# A minibinder against an Rrf2 family transcriptional regulator

The starting design was a 63-residue minibinder with three helices. It lay against its target, an Rrf2 family transcriptional regulator from Gammaproteobacteria, mainly through helices 1 and 2.

Target sequence: MRLTLHTDLALRVLIYLALIRPERATIQQIAETYGISRNHLMKVVHQLVTLGYVRSTRGAGGGIELARDPGNIRIGQLVSRVESDFRLVECFRPDNACVITPVCRLPGMLDEALTRFRETLDQYTLADLTRPRDQAGLKLHLRL

Starting design: DDDFSEEKMERFMEIMEALVEAADNGDDDGNDDDVDEAFLMFLAFLQGESDAYDEFMARFGAS

Predicted starting complex, target first:
Amino acid sequence: MRLTLHTDLALRVLIYLALIRPERATIQQIAETYGISRNHLMKVVHQLVTLGYVRSTRGAGGGIELARDPGNIRIGQLVSRVESDFRLVECFRPDNACVITPVCRLPGMLDEALTRFRETLDQYTLADLTRPRDQAGLKLHLRL
Amino acid sequence: DDDFSEEKMERFMEIMEALVEAADNGDDDGNDDDVDEAFLMFLAFLQGESDAYDEFMARFGAS
């Protein structure tokens, strides 16, 4: 199983914003820090604003910031909302063409595994990724 | 209305992509500031600021 680059970038954006609170960031700052496409980053931030994880402010000192406290951002919920194609196999698709689906046990086994995956991640919040004792090291590697 | 919002969203994204491409290929650091400012106006529209679309189009919507 492999999460998309989009989901990975969403997590990185939120980590960045958590580390710089209460300061705001621009798209250019985040893109330069991670060495990533501004187009891709804009699409990720667009979704994060739509989902209520990020907010923006215009004007002097403007930029983007977390819209919710890091302790209220559960990782499993975040990944599930951002990862639009969480259908691991053809069996999960609306247009499934597998002829053995009616009698196959695999979809049920995979659904259980996916549920456990989400549950495991939901034990953690964004605050758990950006604990005070970890922030100095994270900032050093991001050159903040 | 959803149809109107979808057209505005498509136009925003089209213009944003053009601004980013120009900034990535251009020599002028001012284009980077335009991208950042334009994107904040886009996000303001998403957050319900009523004038953001018209301001965006006035500043960045010209060819």

On binder helix 2, F39 rested against the target's I27, M42 and V45, while L43 and Q47 reached the target strand carrying S56. From helix 1, M16 and V20 also touched target M42. Salt bridges flanked this region: binder D24 and D32 paired with target R38, and binder E49 and E55 with target R58.

All structures and binding effects here were computed, and would need experiments to confirm them. Each round was compared with the best design up to that point, called the reference, and its mutations were carried forward only if they improved on it.

## Round 1: D24G

The mutation was D24G, and the predicted hold on the target was looser. In helix 1, the aspartate had formed a salt bridge with target R38, whereas glycine made no lasting contact. Losing the charge pair probably mattered, and glycine also tends to destabilize helices.

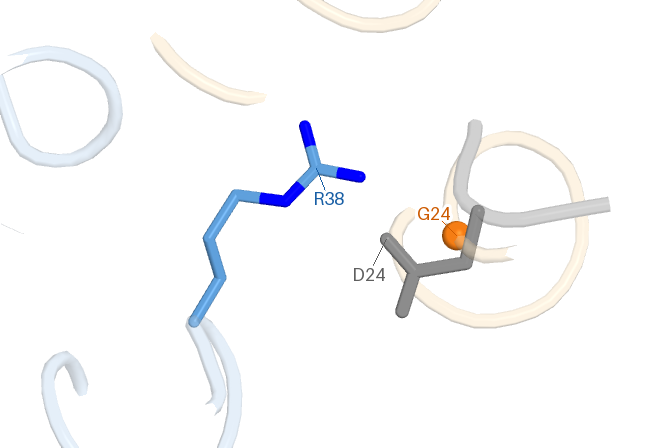
D24G beside target R38, with the old side chain in gray, the new in orange and target residues in blue. Here and below, any dashes link polar atoms that lie close in one sampled model; a bond that most other predictions lack is treated as absent in the text.

## Round 2: E17Q and A44F

With E17Q and A44F swapped in, the design was predicted to be a far weaker binder. E17 in helix 1 had only grazed target N39, while A44 in helix 2 had sat against target R58. The variant could not be placed reliably on the target. Crowding by phenylalanine was plausible, but neither mutation was tested alone.

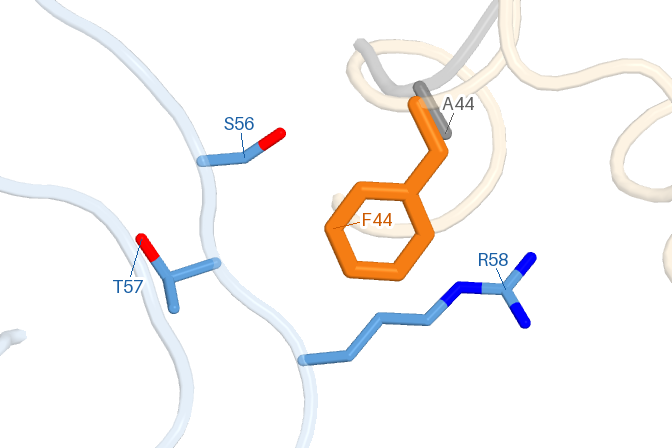
A44F with target S56, T57 and R58.

## Round 3: F39L

After F39L, the computed affinity was lower. The phenylalanine in helix 2 had spanned target I27, M42 and V45, but leucine reached only I27. The smaller side chain apparently left this hydrophobic patch underfilled, and a new contact between binder V20 and target R38 did not compensate.

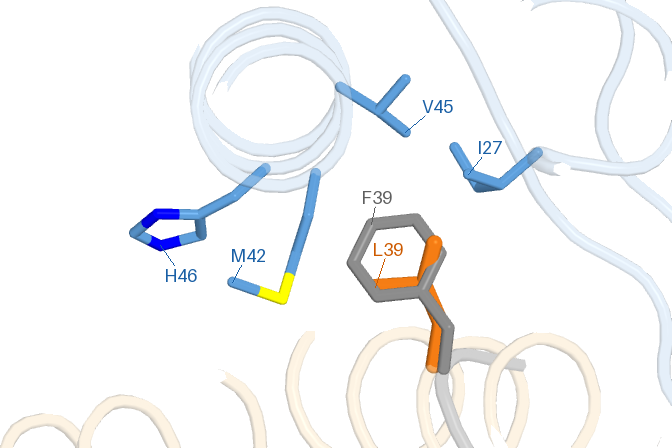
F39L with target I27, M42, V45 and H46.

## Round 4: F42M and Q47H

The predicted affinity of the F42M and Q47H variant stayed about level with the reference. Both sites lay in helix 2. Methionine only brushed target H46, where phenylalanine had packed. The new histidine lost target V49 but kept the R55 contact and the hydrogen bonds to S56, while binder L40 gained target R58. Preserving those hydrogen bonds may have made the pair tolerable.

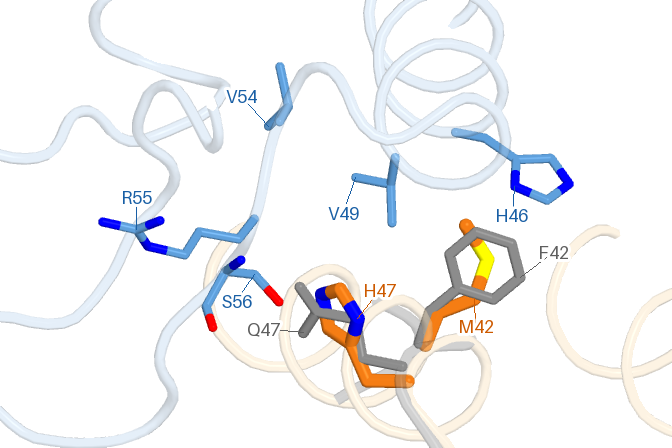
Q47H and F42M with target H46, V49, V54, R55 and S56.

## Round 5: F12A and M41L

F12A and M41L were modelled together and appeared to enhance binding. Binder position 12, in helix 1, had no stable target contact before or after. In helix 2, leucine lay against target R58 as methionine had, and elsewhere binder V20 gained target R38. These contacts did not clearly explain the gain or assign it to either mutation. Both were carried into the new reference.

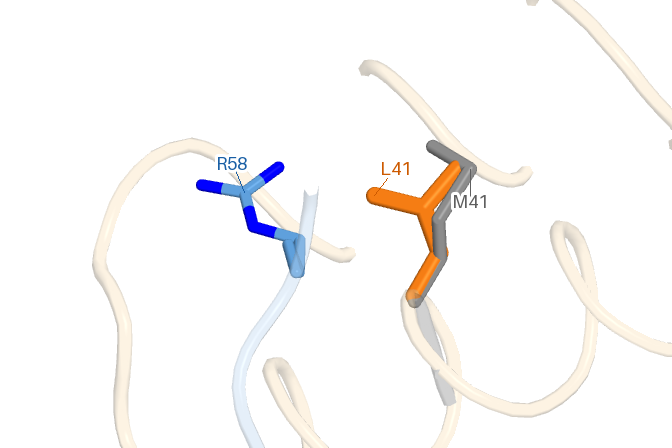
M41L beside target R58.

## Round 6: D32N

Compared with the reference, D32N produced roughly equivalent predicted binding. This helix 2 residue still touched target Q28, and its salt bridge with target R38 became a hydrogen bond. A neutral polar partner seemed sufficient here, perhaps because binder D24 still supplied a negative charge nearby.

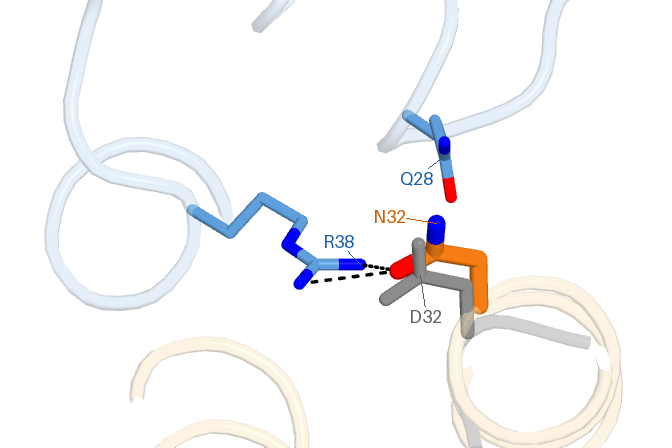
D32N with target Q28 and R38.

## Round 7: M16L and A44S

The mutations were M16L and A44S, and the modelled hold was neither appreciably tighter nor looser. Leucine in helix 1 kept the contact with target M42, and serine, nearly as small as alanine, stayed against target R58. Binder E49 lost its salt bridge to that arginine with no evident net cost.

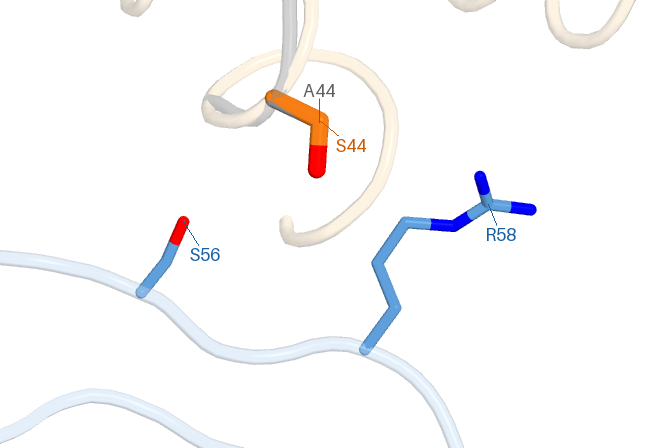
A44S with target S56 and R58.

## Round 8: V20E and Q47N

Swapping in V20E and Q47N gave a much weaker binder in the prediction. V20 had nestled among target R38, N39 and M42, while Q47 had touched target V49 and hydrogen-bonded to S56. No dependable bound arrangement emerged. Burying a charge or shortening the amide's reach could each have hurt, but their effects could not be separated.

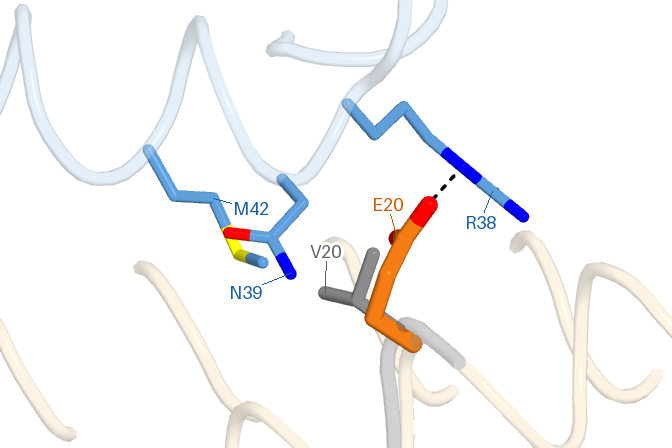
V20E with target R38, N39 and M42.

## Round 9: D24N and F39M

After D24N and F39M, the expected affinity was far lower. The pair removed a charge facing target R38 and replaced the ring on target I27, M42 and V45 with a flexible chain. The resulting complex was too uncertain to read contacts from, and either mutation or both could have been responsible.

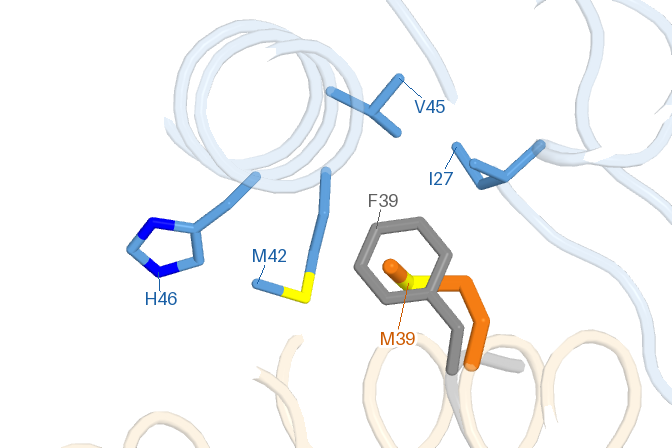
F39M with target I27, M42, V45 and H46.

## Round 10: A44L

The A44L variant's predicted affinity sank far below the reference. Leucine touched target S56 as well as R58, and binder L43 and Q47 gained some packing. However, binder L41 lost target R58, and Q47 lost its hydrogen bond to the target's S56 side chain. The extra bulk probably disturbed a close fit against the strand.

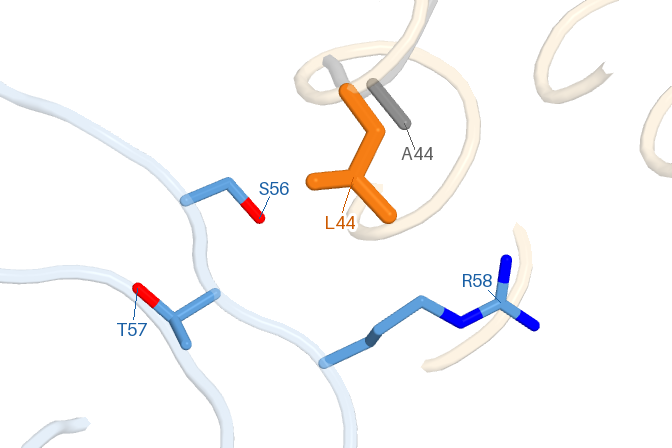
A44L with target S56, T57 and R58.

## Round 11: E49L

When E49L was modelled, it appeared to impair binding severely. The glutamate, in the loop after helix 2, had paired with target R58, and the variant had no trustworthy placement. That bridge had vanished harmlessly in round 7, so its loss alone was an incomplete explanation. The loop may also have needed a polar residue or its negative charge.

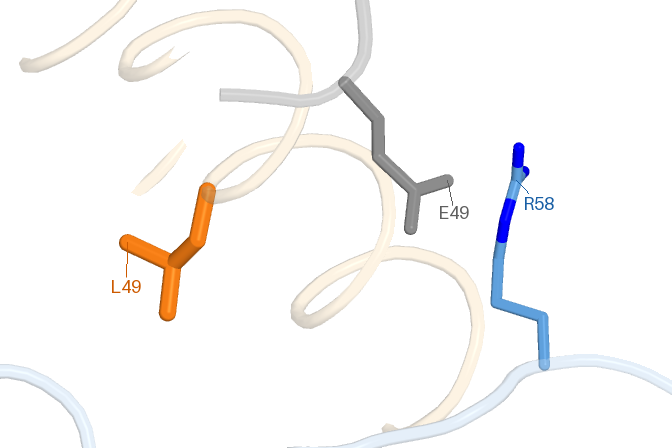
E49L near target R58, with the variant laid onto the earlier design's pose.

## Round 12: G30V

Relative to the reference, G30V produced tighter computed binding. Neither residue, in the loop between helices 1 and 2, made a persistent target contact, although binder M9 gained one with target H46. Valine restricts the backbone more than glycine does, so it may have acted indirectly by steadying the helices. G30V joined F12A and M41L in the reference.

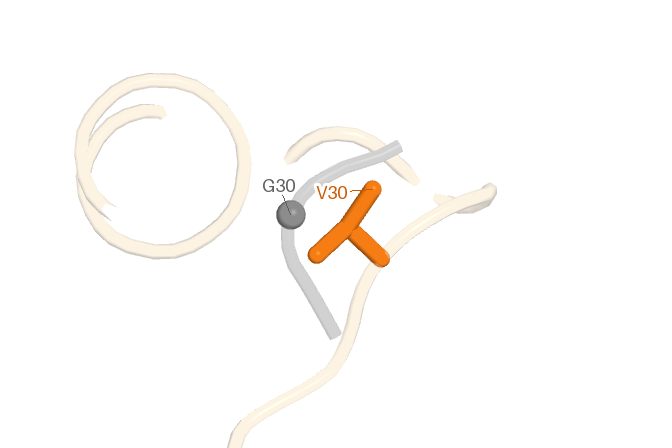
G30V, with no target residue near enough to be drawn.

## Round 13: F39W

The mutation was F39W, and the predicted grip on the target loosened. Tryptophan kept target I27, M42 and V45 and added T26 and I64, while binder L40 gained target G62. Wider contact therefore did not guarantee a better fit. Since leucine had also fared worse, the patch seemed matched to phenylalanine's size and shape.

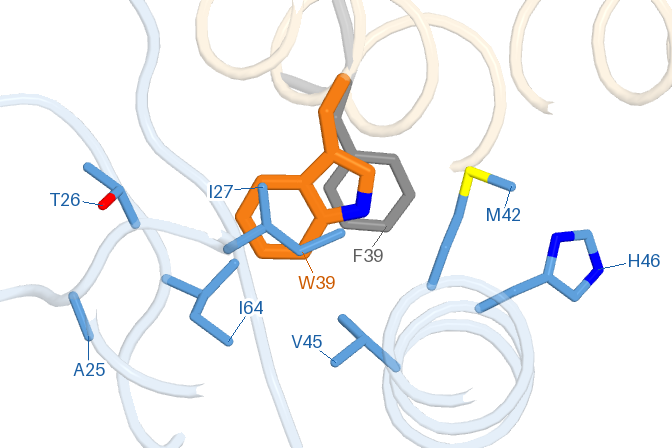
F39W with target A25, T26, I27, M42, V45, H46 and I64.

## Round 14: A44Q

With A44Q in place, the design ended up a weaker predicted binder. Glutamine stayed against target R58 and hydrogen-bonded to the target's S56 backbone. Around R58, however, binder E37 replaced E49 as a salt-bridge partner, and binder R59 brought a like charge close. Again, a larger residue at this site seemed to unsettle its neighbours.

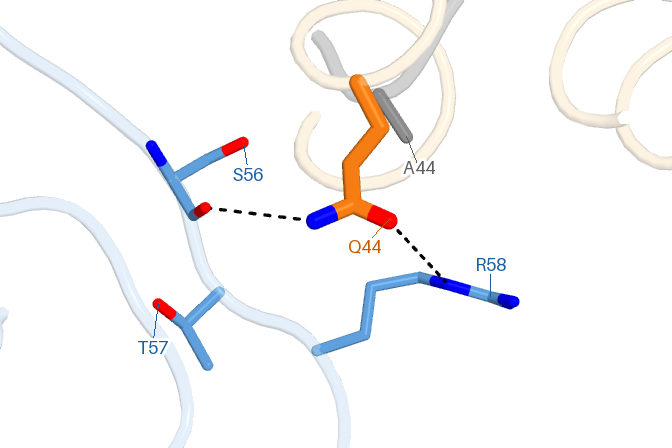
A44Q with target S56, T57 and R58.

## Round 15: M16L

After M16L alone, the computed affinity was about the same. Leucine lay against target M42 just as methionine had. Together with round 7, this suggested that either medium-sized hydrophobic side chain could serve at this helix 1 position.

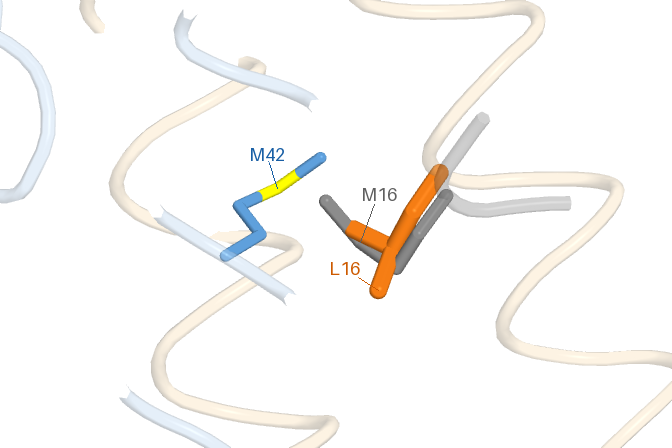
M16L beside target M42.

## Round 16: D24W

The D24W variant's expected affinity fell far below the reference. The salt bridge with target R38 disappeared, and tryptophan found no stable contact in exchange. As with glycine, the missing charge was a likely cause, and accommodating a large nonpolar ring may have added to the cost.

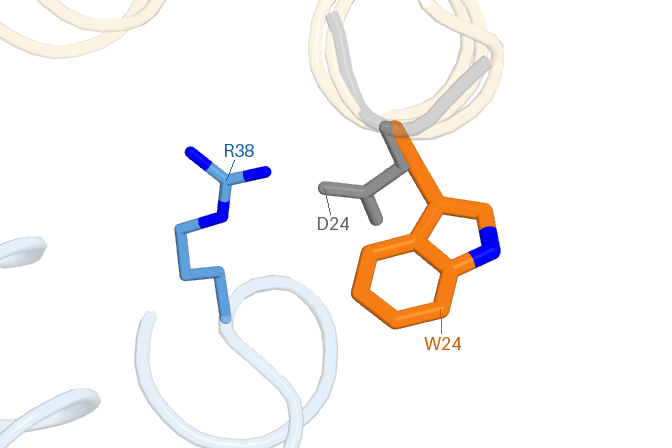
D24W beside target R38.

## Round 17: L43Q

L43Q was modelled next and appeared to weaken binding greatly. The leucine in helix 2 had touched target V45, V49 and S56, but glutamine kept only S56. Binder V20 also lost target M42, A44 lost target R58, and Q47 lost its hydrogen bond to the S56 side chain. New contacts from binder M13 and L40 did not compensate. A polar amide probably suited the valine surface poorly.

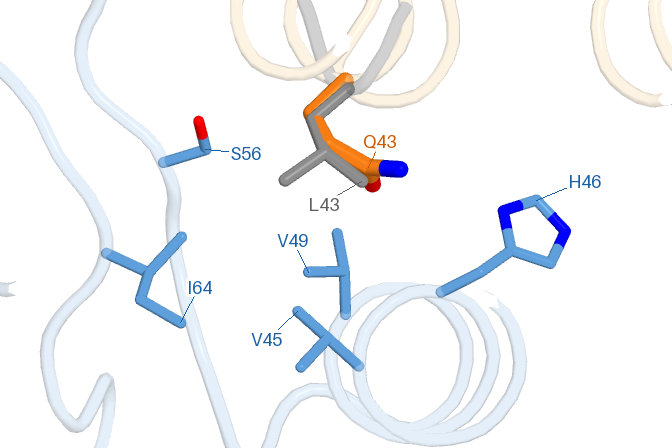
L43Q with target V45, H46, V49, S56 and I64.

## Round 18: D36E

Set against the reference, D36E gave about equivalent predicted binding. In helix 2, glutamate preserved the contact with target T26 and the hydrogen bond to the Q28 backbone. It added packing and a backbone hydrogen bond at target I27, and binder L40 gained target R58. The cost of ordering a longer side chain may have offset these additions.

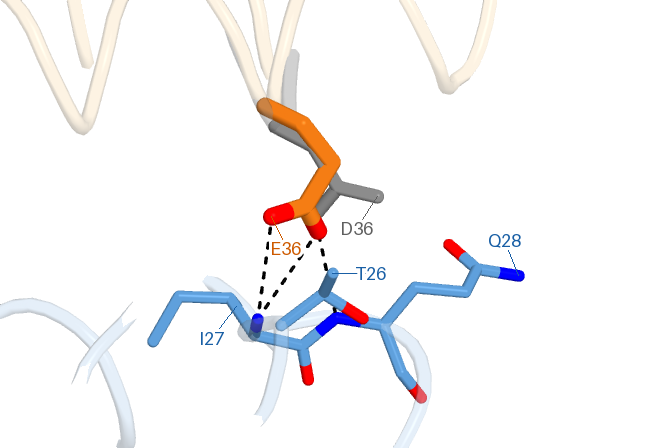
D36E with target T26, I27 and Q28.

## Round 19: F42Y

The mutation was F42Y, and the modelled hold on the target was tighter. Tyrosine kept an aromatic ring against target H46 and added a hydrogen bond to it, a likely source of the gain. Elsewhere, binder M13 reached target M42, F39 reached target I64, and D36 hydrogen-bonded to target T26. F42Y was carried forward.

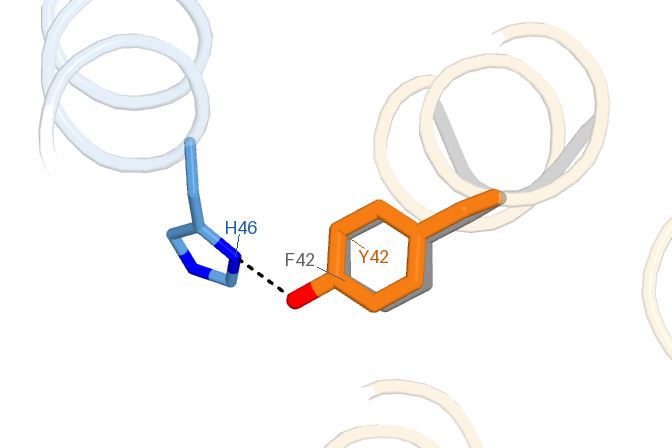
F42Y beside target H46.

## The design with F12A, G30V, M41L and F42Y

The best design overall came from round 19 and carried F12A, G30V, M41L and F42Y. It was predicted to bind far better than the start, and its interface was modelled with confidence.

Final design: DDDFSEEKMERAMEIMEALVEAADNGDDDVNDDDVDEAFLLYLAFLQGESDAYDEFMARFGAS

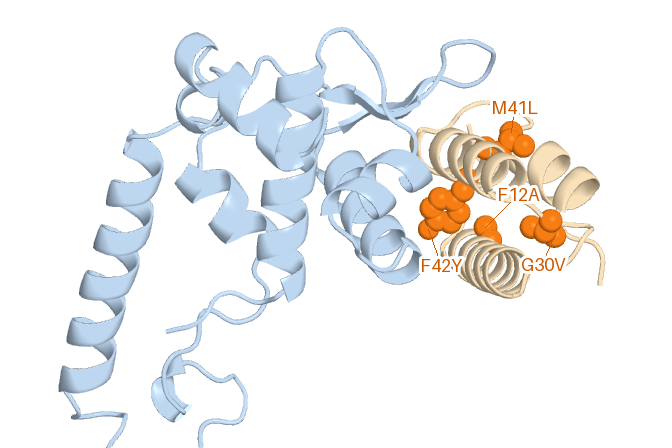
The whole final complex, with the target in pale blue, the binder in pale orange and side chains that differ from the start as orange spheres.

## What this target wants from a binder

The predictions favored a closely fitted hydrophobic centre on binder helix 2. Phenylalanine at 39 suited target I27, M42, V45 and I64 better than leucine or tryptophan did, and leucine at 43 was strongly preferred to glutamine. Tyrosine at 42 offered target H46 both a ring and a hydrogen bond. Position 44 did best when small, leaving room for binder residue 47 to hydrogen-bond with target S56.

Around that centre, they favored aspartate at binder position 24, facing target R38, and glutamate at 49, near target R58. Binder positions 16, 32 and 36 accepted conservative mutations. Valine at loop position 30 helped without steady target contact, and alanine at 12 with leucine at 41 helped as a pair.

The changes to avoid, by these predictions, were bulk at binder position 44, a polar residue at 43, a different size at 39 and removal of the acids at 24 and 49. Added contacts were no benefit in themselves when they disturbed the surrounding fit.